User: The target is a PIN domain-containing protein from an unclassified Candidatus Methanoperedens.

Target sequence: MLQFLVDANVFVAAIKNPEKKARTLDLILELVSSEEIRLVGNDLLLLEFKKYSEKFQSDMALHLLKLLRDKMTIVELDADYIKNCIKYFPKNEIVDIVHAATCLQENSILITNDKHFDKISQNKIIEVWSISEAIENLL

Starting binder sequence: EESLFAKIKKKLKKLAKKRNGNIVVKILIAFFDSIEDFDDEEDLEELYEALSDDSDNLERIFEIVSRLKGGNDDDFEILFELAEEEQ

Predicted complex (target, then binder):
């Protein structure tokens, strides 16, 4: 069973320009609908999704938020995984560190376009897929 | 004789047991353990006092740790909001 953490920038990409980013929307719909896929997250990620859905205030954003929240397992993150990830990021990227630590603890693939994850991915600490790579692999 | 730094680490571990599963506390522990250089003993004393307070004011504790880490950024805003909700 494949496990993923969907970074907030993937959600934003789908809801900001849905006509231009139809493939990103298709990716999210596959992630939430597939019985072969498990989504993991943390309380910080859930709060990010909620805040972005409020910012855009579209029917699509509210619907996608509900689907993601219902599919996502919120994990209890151990501080040791956070500590192990810190050195791969600039000191002030707390949110990115937390999401990387969640993926490390749960053996999950991170889906994101954020270049801040390049170092941790190059060191093979976690597996990171861009939006384009996730589309190619899953759709 | 225990250093102030060691006393603070003990207090953070006690807070983690009291607030089991709290992600803000887990972030605080990880970031405090990662601090290699700090020279503001006043902030350390303030942190120790905040951790010794019965109120468990996570927002105040996180604010002090963020100062020790070296300032504010956009990510701290969402973490402060999460810390406030956990109270």
């Amino acid at each position: 069973m494949l496990q993923f953490l969907v970074d907030a920038n993937v959600f934003v990409a789908a809801i900001k320009n849905p006509e231009k980013k139809a493939r990103t929307l298709d990716l999210i719909l596959e992630l939430v609908s597939s019985e072969e896929i498990r989504l993991v997250g943390n309380d910080l990620l859930l709060l990010e999704f909620k805040k972005y859905s409020e910012k855009f205030q579209s029917d699509m954003a509210l619907h996608l938020l509900k689907l993601l929240r219902d599919k996502m397992t919120i994990v209890e993150l151990d501080a040791d995984y956070i500590k192990n990830c810190i050195k791969y990021f600039p000191k002030n990227e707390i949110v990115d560190i937390v999401h990387a630590a969640t993926c490390l603890q749960e053996n999950s693939i991170l889906i994101t376009n954020d270049k801040h994850f390049d170092k941790i991915s190059q060191n093979k600490i976690i597996e990171v897929w861009s939006i384009s790579e996730a589309i190619e692999n899953l759709l | 004789e225990e250093s102030l730094f060691a006393k603070i680490k003990k207090k953070l571990k006690k807070l983690a047991k009291k607030r089991n599963g709290n992600i803000v506390v887990k972030i605080l522990i990880a970031f405090f353990d990662s601090i290699e250089d700090f020279d503001d003993e006043e902030d350390l004393e303030e942190l120790y006092e905040a951790l010794s307070d019965d109120s468990d004011n996570l927002e105040r504790i996180f604010e002090i740790v963020s100062r020790l880490k070296g300032g504010n950024d956009d990510d701290f805003e969402i973490l402060f909001e999460l810390a406030e909700e956990e109270q």

All structures and outcomes here are model predictions, untested by experiment.

How would you characterise the impact of the binder mutations K26Q/F38I on the bound state?

Model: The bound state is predicted to be greatly stabilised. The starting binder has no reliable placement on the target. In the mutant, Gln26 in the binder's second helix rests against the target's Ala79 and hydrogen-bonds to its backbone, while Ile38, in a loop, makes no lasting contact. Gln26 is the more obvious contributor, but the two change together, so neither can take the credit. This mutant becomes the parent.

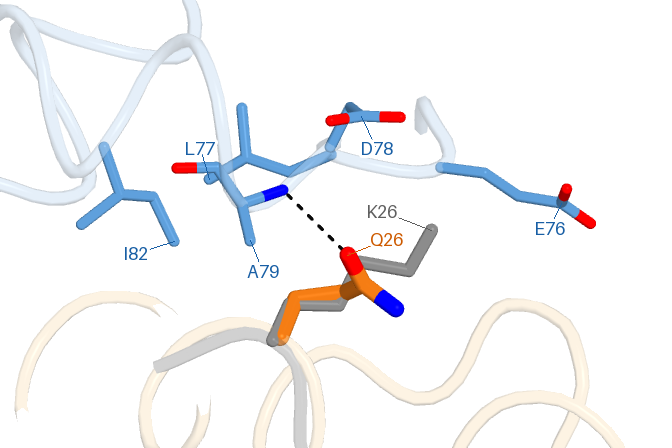
K26Q near the target's Leu77, Asp78 and Ala79, with the old side chain gray, the new one orange and target residues blue. Each close-up shows one of several predicted models, with close polar atoms joined by dashes; the discussion ignores those that don't recur across predictions.

User: Would the D33N mutant bind better or worse than the parent?

Model: Worse, according to the prediction. Asp33, further along the second helix, forms a salt bridge with the target's Lys83. Asn is similar in size and still touches that lysine, but it is neutral, so the lost charge pairing probably explains the decline. Asp33 stays.

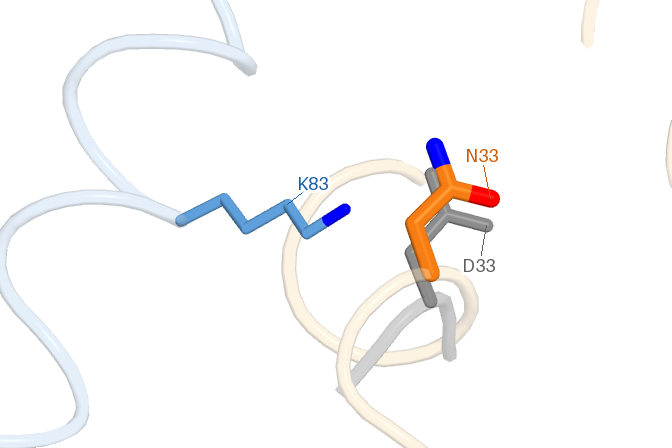
D33N beside the target's Lys83.

User: How's binding affected by I78M?

Model: It isn't, really, in the model. From the binder's fifth helix, Ile78 and Met78 both lie against the target's Leu44, Leu47, Glu48 and Lys51, so this surface seems to accept either hydrophobic shape. The binder's Ile27 also picks up the target's Ile94, to no evident benefit. The parent keeps Ile78.

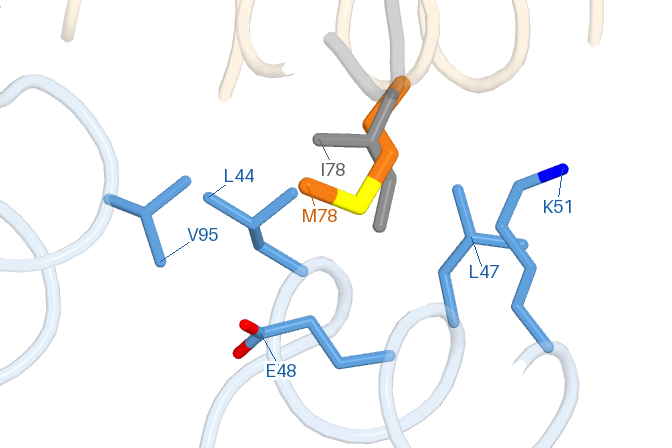
I78M among the target's Leu44, Leu47, Glu48 and Lys51.

User: Does I29L make this a better binder?

Model: No, it is predicted to be a worse one. Both Ile29 and Leu29 sit against the target's Ala79 from the second helix, so the contacts don't explain the difference. Isoleucine's branching near the backbone may simply fit better, and it is retained.

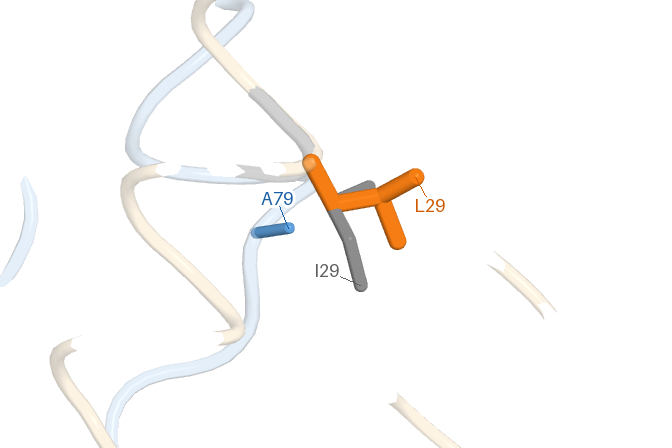
I29L next to the target's Ala79.

User: Might the I23E mutant be expected to bind more poorly?

Model: Yes, much poorer binding is expected. Ile23, early in the second helix, nestles against the target's Asn42 and Leu77. With Glu there, the model no longer places the binder reliably. Shielding a charge from water is costly, which probably makes glutamate a poor substitute at this contact. The mutation is dropped.

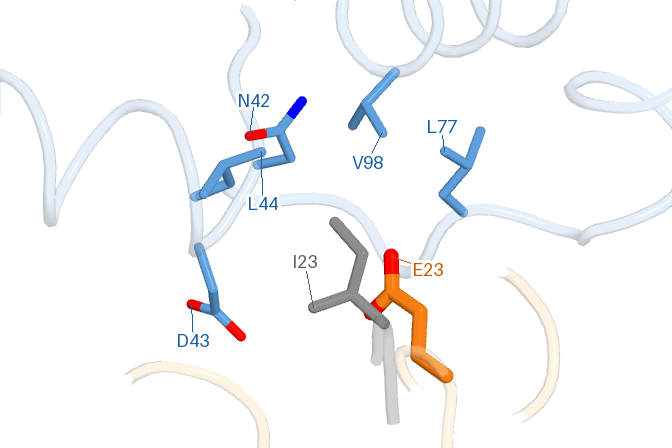
I23E near the target's Asn42, Asp43, Leu44 and Leu77.

User: Is F31K/K69P worth synthesizing if my goal is tighter binding?

Model: No, it is predicted to bind far worse. In the parent, Phe31 reaches from the second helix to the target's Ile86 and Ile94, while Lys69 in the fourth helix only grazes the target's Ile86 and Asn92. The mutant has no well-defined binding mode. Lysine is ill suited to that hydrophobic patch, and proline could disturb the helix, so either may contribute. Neither is kept.

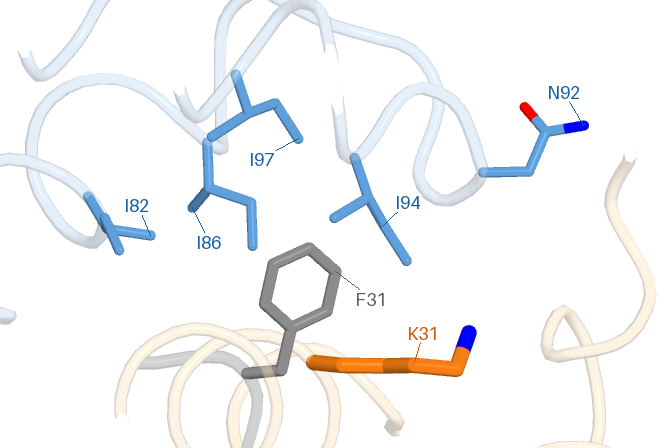
F31K near the target's Ile82, Ile86, Ile94 and Ile97.

User: What does K69P/D75N do to the bound state?

Model: The model has it destabilised. Asp75 in the fifth helix touches the target's Val95 and hydrogen-bonds to its backbone, despite the like charge of the target's Glu93 nearby. Asn75 removes that repulsion but loses the hydrogen bond and only brushes the target's Asn92 to Val95. Pro69 makes no stable contact, and the binder's Phe31 slips off the target's Ile86.

The blame can't be divided, and both mutations are discarded. Still, the complex survives with Pro69 here, hinting that F31K does much of the damage in the previous mutant.

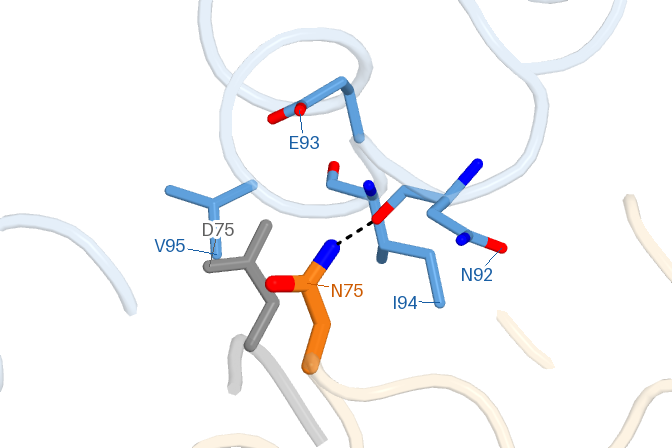
D75N alongside the target's Asn92, Glu93, Ile94 and Val95.

User: Would G71L bind better or worse than the parent?

Model: Better, by prediction. The contacts don't show why: Gly71 and Leu71, in a binder loop, both just skim the target's Asn92, and the binder's Phe76 even loses touch with the target's Ile94. Replacing a flexible glycine may help settle the loop. This mutant is the new parent.

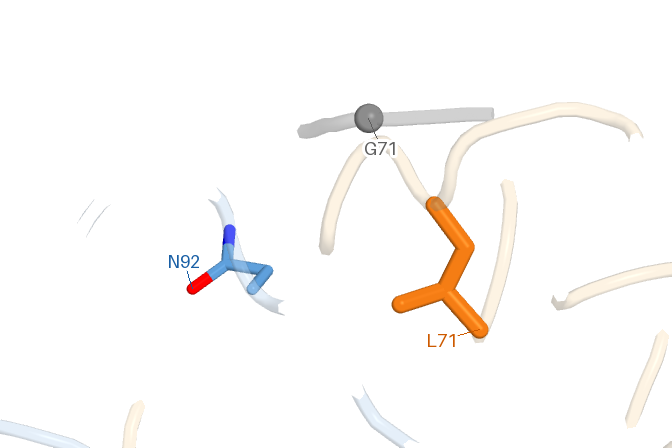
G71L beside the target's Asn92.

User: How's binding affected by L82I/E86R?

Model: Very negatively, the model suggests. Both sit in the fifth helix. Leu82 covers the target's Asp43, Leu44 and Leu47, whereas Ile82 reaches only the two leucines. Arg86 turns Glu86's like-charge encounter with that aspartate into a salt bridge. Elsewhere, the binder's Gln26 loses contact with the target's Asp78, and its Asp33 loses the salt bridge to the target's Lys83.

An attractive new ion pair evidently doesn't guarantee a better interface. Which mutation is responsible is unresolved, and neither goes forward.

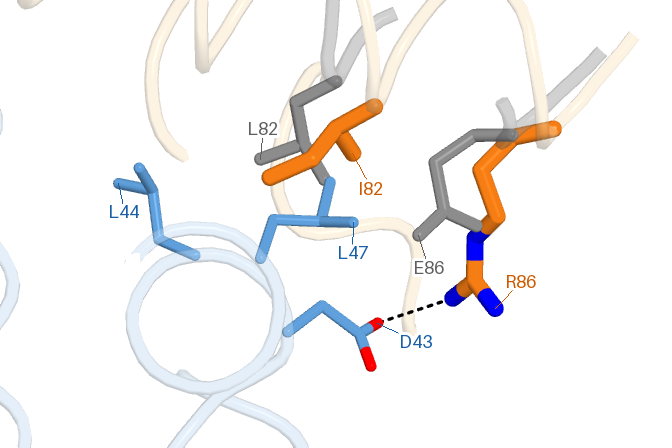
L82I/E86R facing the target's Asp43, Leu44 and Leu47.

User: Does S3E/Q26E improve the binder?

Model: No, it is computed to be much worse. Position 3, near the binder's N-terminus, has no persistent contact as Ser or Glu. Glu26 keeps Gln26's contacts with the target's Leu77 and Ala79, including the backbone hydrogen bond, but brings a negative charge close to the target's Asp78. Repulsion is a plausible cause, though S3E can't be excluded. The parent stands.

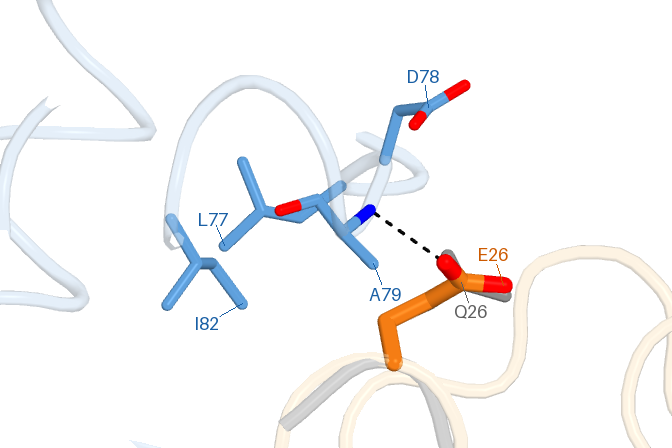
Q26E near the target's Leu77, Asp78 and Ala79.

User: Might L82Y be expected to bind more poorly?

Model: Yes, poorer binding is expected. Tyr82 hydrogen-bonds to the target's Asp43 and still touches its Leu44, but gives up its Leu47. Gains elsewhere don't compensate: the binder's Ile23 meets the target's Leu44, Glu77 pairs with the target's Lys51, and Glu86 is no longer close to the target's Asp43. Leucine stays, and of the residues tried here, it alone spans the aspartate and both leucines, which may be its advantage.

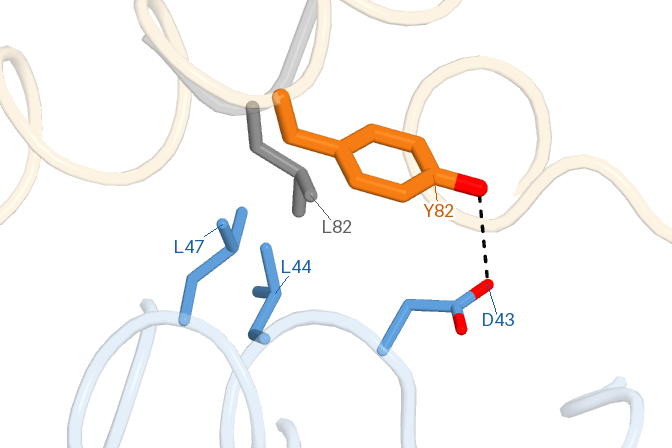
L82Y by the target's Asp43, Leu44 and Leu47.

User: Is Q26D worth making for tighter binding?

Model: No, its predicted binding is far worse. Gln26 lies along the target's Leu77, Asp78 and Ala79, hydrogen-bonding to the alanine's backbone; with Asp26, no dependable complex emerges. Aspartate is shorter, lacks glutamine's hydrogen-bond donor and would put negative charge near the target's Asp78. Together with the Glu26 mutant, this suggests acids are unwelcome here. Gln26 remains.

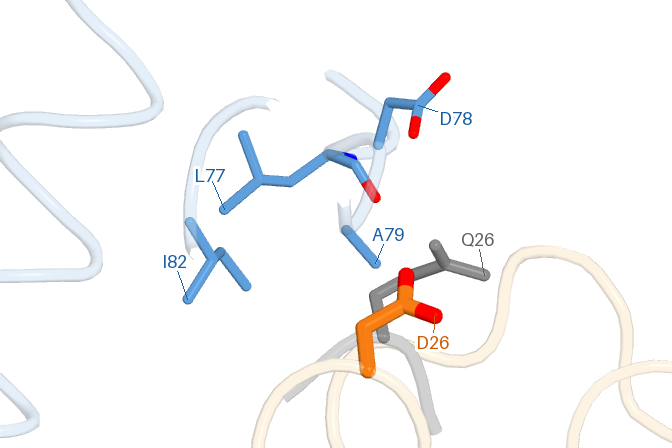
Q26D near the target's Leu77, Asp78, Ala79 and Ile82.

User: How would you characterise the impact of D33N now that the parent carries Leu71?

Model: The predicted bound state is strongly destabilised. Asp33 both touches the target's Lys83 and forms a salt bridge with it, whereas Asn33 this time holds no steady contact at all. The penalty is larger than before, and again points to a need for negative charge. The parent is unchanged.

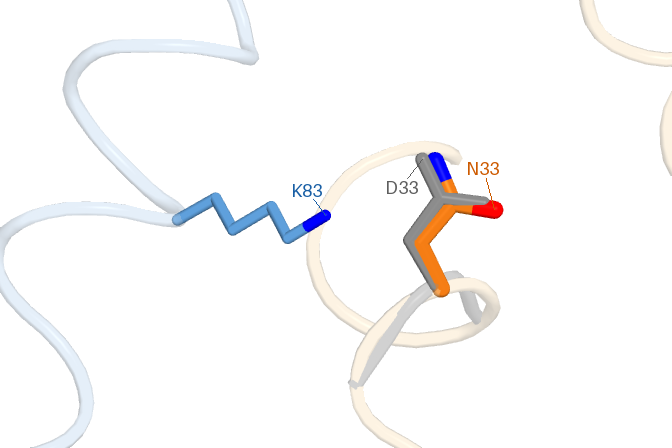
D33N and the target's Lys83.

User: Would D33E bind better or worse than the parent?

Model: Far better, the model predicts. Glu33 preserves the contact and salt bridge with the target's Lys83. Elsewhere, the binder's Phe62 now meets the target's Ile94, Leu71 settles against the target's Asn92, and Asn72 hydrogen-bonds to the backbone of the target's Lys91, although Gln26 lets go of the target's Asp78. Glutamate's extra methylene may maintain the ion pair while letting the binder seat more snugly. This mutant becomes the parent.

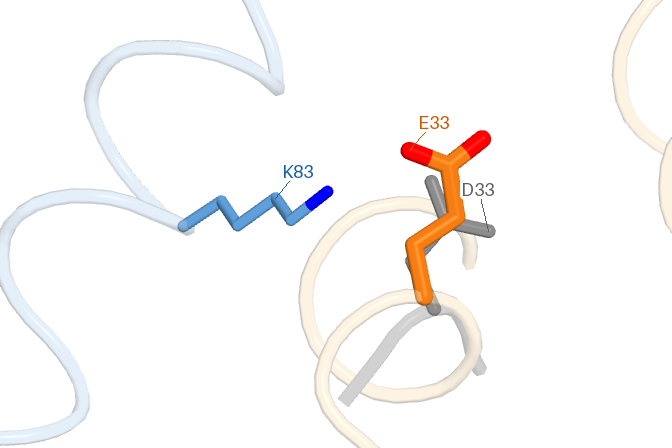
D33E next to the target's Lys83.

User: How's binding affected by A30I?

Model: Negatively, and by a large predicted margin. Ala30, in the middle of the second helix, tucks against the target's Ala79, Ile82 and Lys83. With Ile30, the binder finds no convincing position. There is probably room for little more than a methyl group, so extra hydrophobic bulk would push the helix away. Ala30 is kept.

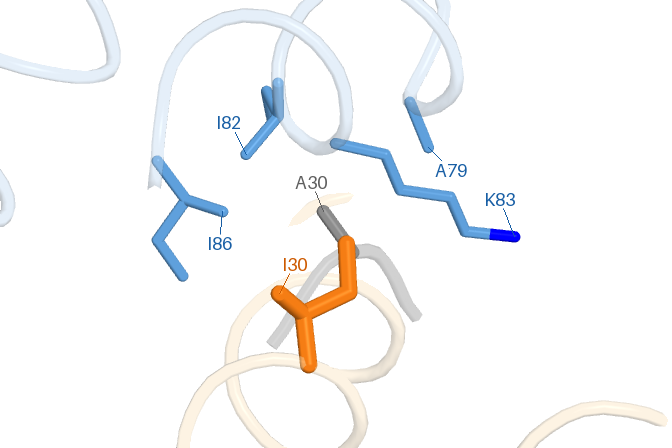
A30I among the target's Ala79, Ile82, Lys83 and Ile86.

User: Does N20P make it a better binder?

Model: No, it's no different in the prediction. Position 20 lies in a binder loop, and neither Asn nor Pro engages the target consistently. The loop seems to tolerate proline without profiting from it, so the parent keeps Asn20.

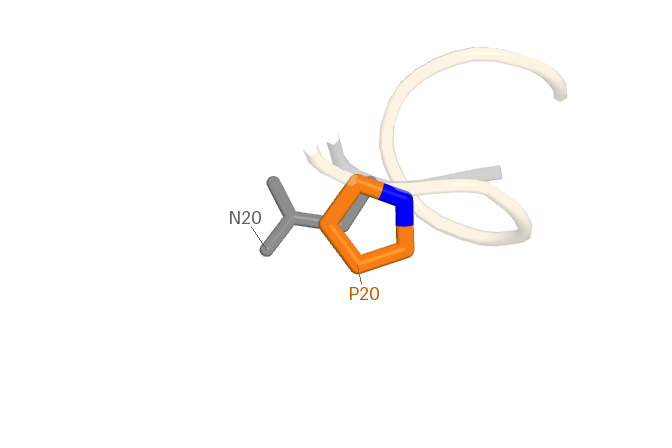
N20P, with no target residue close enough to be drawn.

User: Should I expect E86N to bind more poorly?

Model: Yes, weaker binding is predicted. Asn86 removes Glu86's like charge next to the target's Asp43 and makes only glancing contact with it. Meanwhile, the binder's Phe62 leaves the target's Ile94, and its Asn72 and Asp75 lose their hydrogen bonds to the backbone of the target's Lys91 and Val95, respectively. The local chemistry doesn't explain these distant losses. As in the Arg86 mutant, relieving the apparent repulsion brings no net gain, and Glu86 stays.

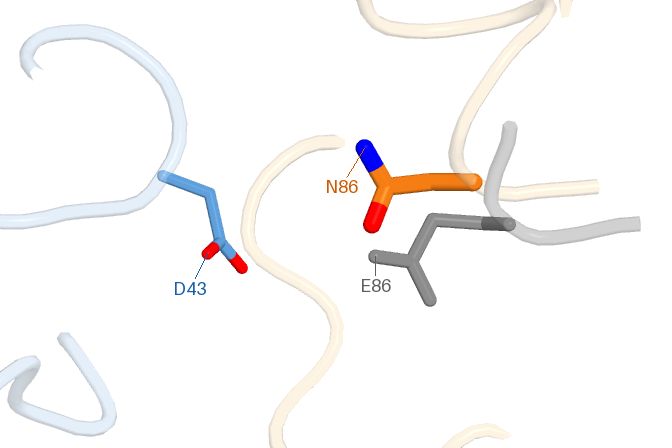
E86N beside the target's Asp43.

User: Is I27G worth synthesizing if I want tighter binding?

Model: No, it is expected to bind much worse, and it is not adopted. Ile27 extends from the second helix onto the target's Val98, and with Gly27 the complex cannot be modelled with confidence. Glycine removes that hydrophobic contact and also favors helices poorly, so both packing and helix stability may suffer.

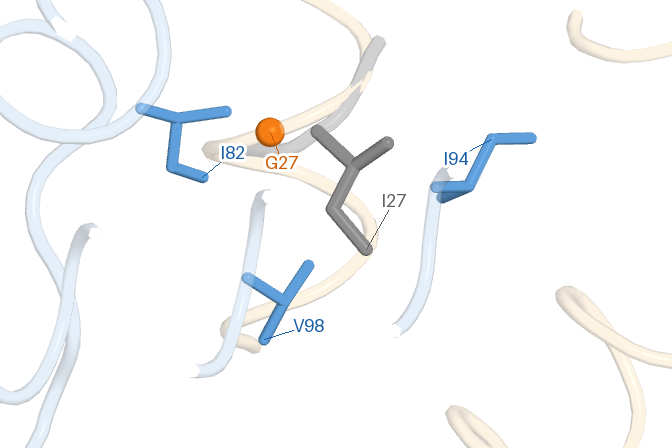
I27G laid onto the parent's pose, near the target's Ile82, Ile94 and Val98.

User: Which design is best overall, and what does this target want from a binder?

Model: The best is K26Q/D33E/F38I/G71L, with a confidently modelled interface and far better predicted binding than the start.

Final binder sequence: EESLFAKIKKKLKKLAKKRNGNIVVQILIAFFESIEDIDDEEDLEELYEALSDDSDNLERIFEIVSRLKGLNDDDFEILFELAEEEQ

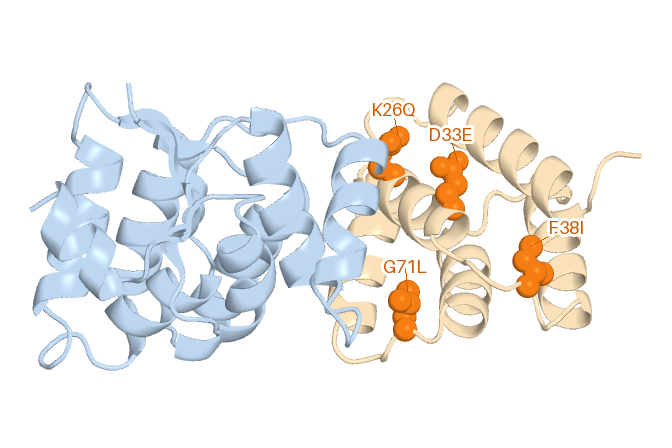
The whole final complex, with the target pale blue, the binder pale orange and side chains that differ from the start as orange spheres.

The predictions favor an interface carried mainly by two binder helices. The second helix needs hydrophobic side chains that fit: Ile23 on the target's Asn42 and Leu77, Ile27 on its Val98, Ile29 on its Ala79, and Phe31 on its Ile86, Ile94 and Ile97. Binder position 30 should stay small. Position 26 suits a neutral glutamine that hydrogen-bonds to the target's Ala79 backbone, and position 33 wants an acid facing the target's Lys83, preferably glutamate.

In the fifth helix, the predictions favor Ile or Met at 78 and Leu at 82 over the target's Leu44 and Leu47, with Asp75 hydrogen-bonding to the backbone of its Ile94 and Val95. The binder's Leu79 and Glu81 add packing and a salt bridge to the target's Lys51, though neither is varied. Between the two helices in sequence, Phe62, Leu71 and Asn72 engage the target's Lys91 to Ile94 loop region.

The predictions argue against charges at binder position 23 and probably 31, acids at 26, glycine at 27, bulk at 30, tyrosine at 82 and neutralising 33. Nor do they reward replacing Glu86 merely because it sits near the target's Asp43: in these mutants, a local fix comes with lost contacts elsewhere.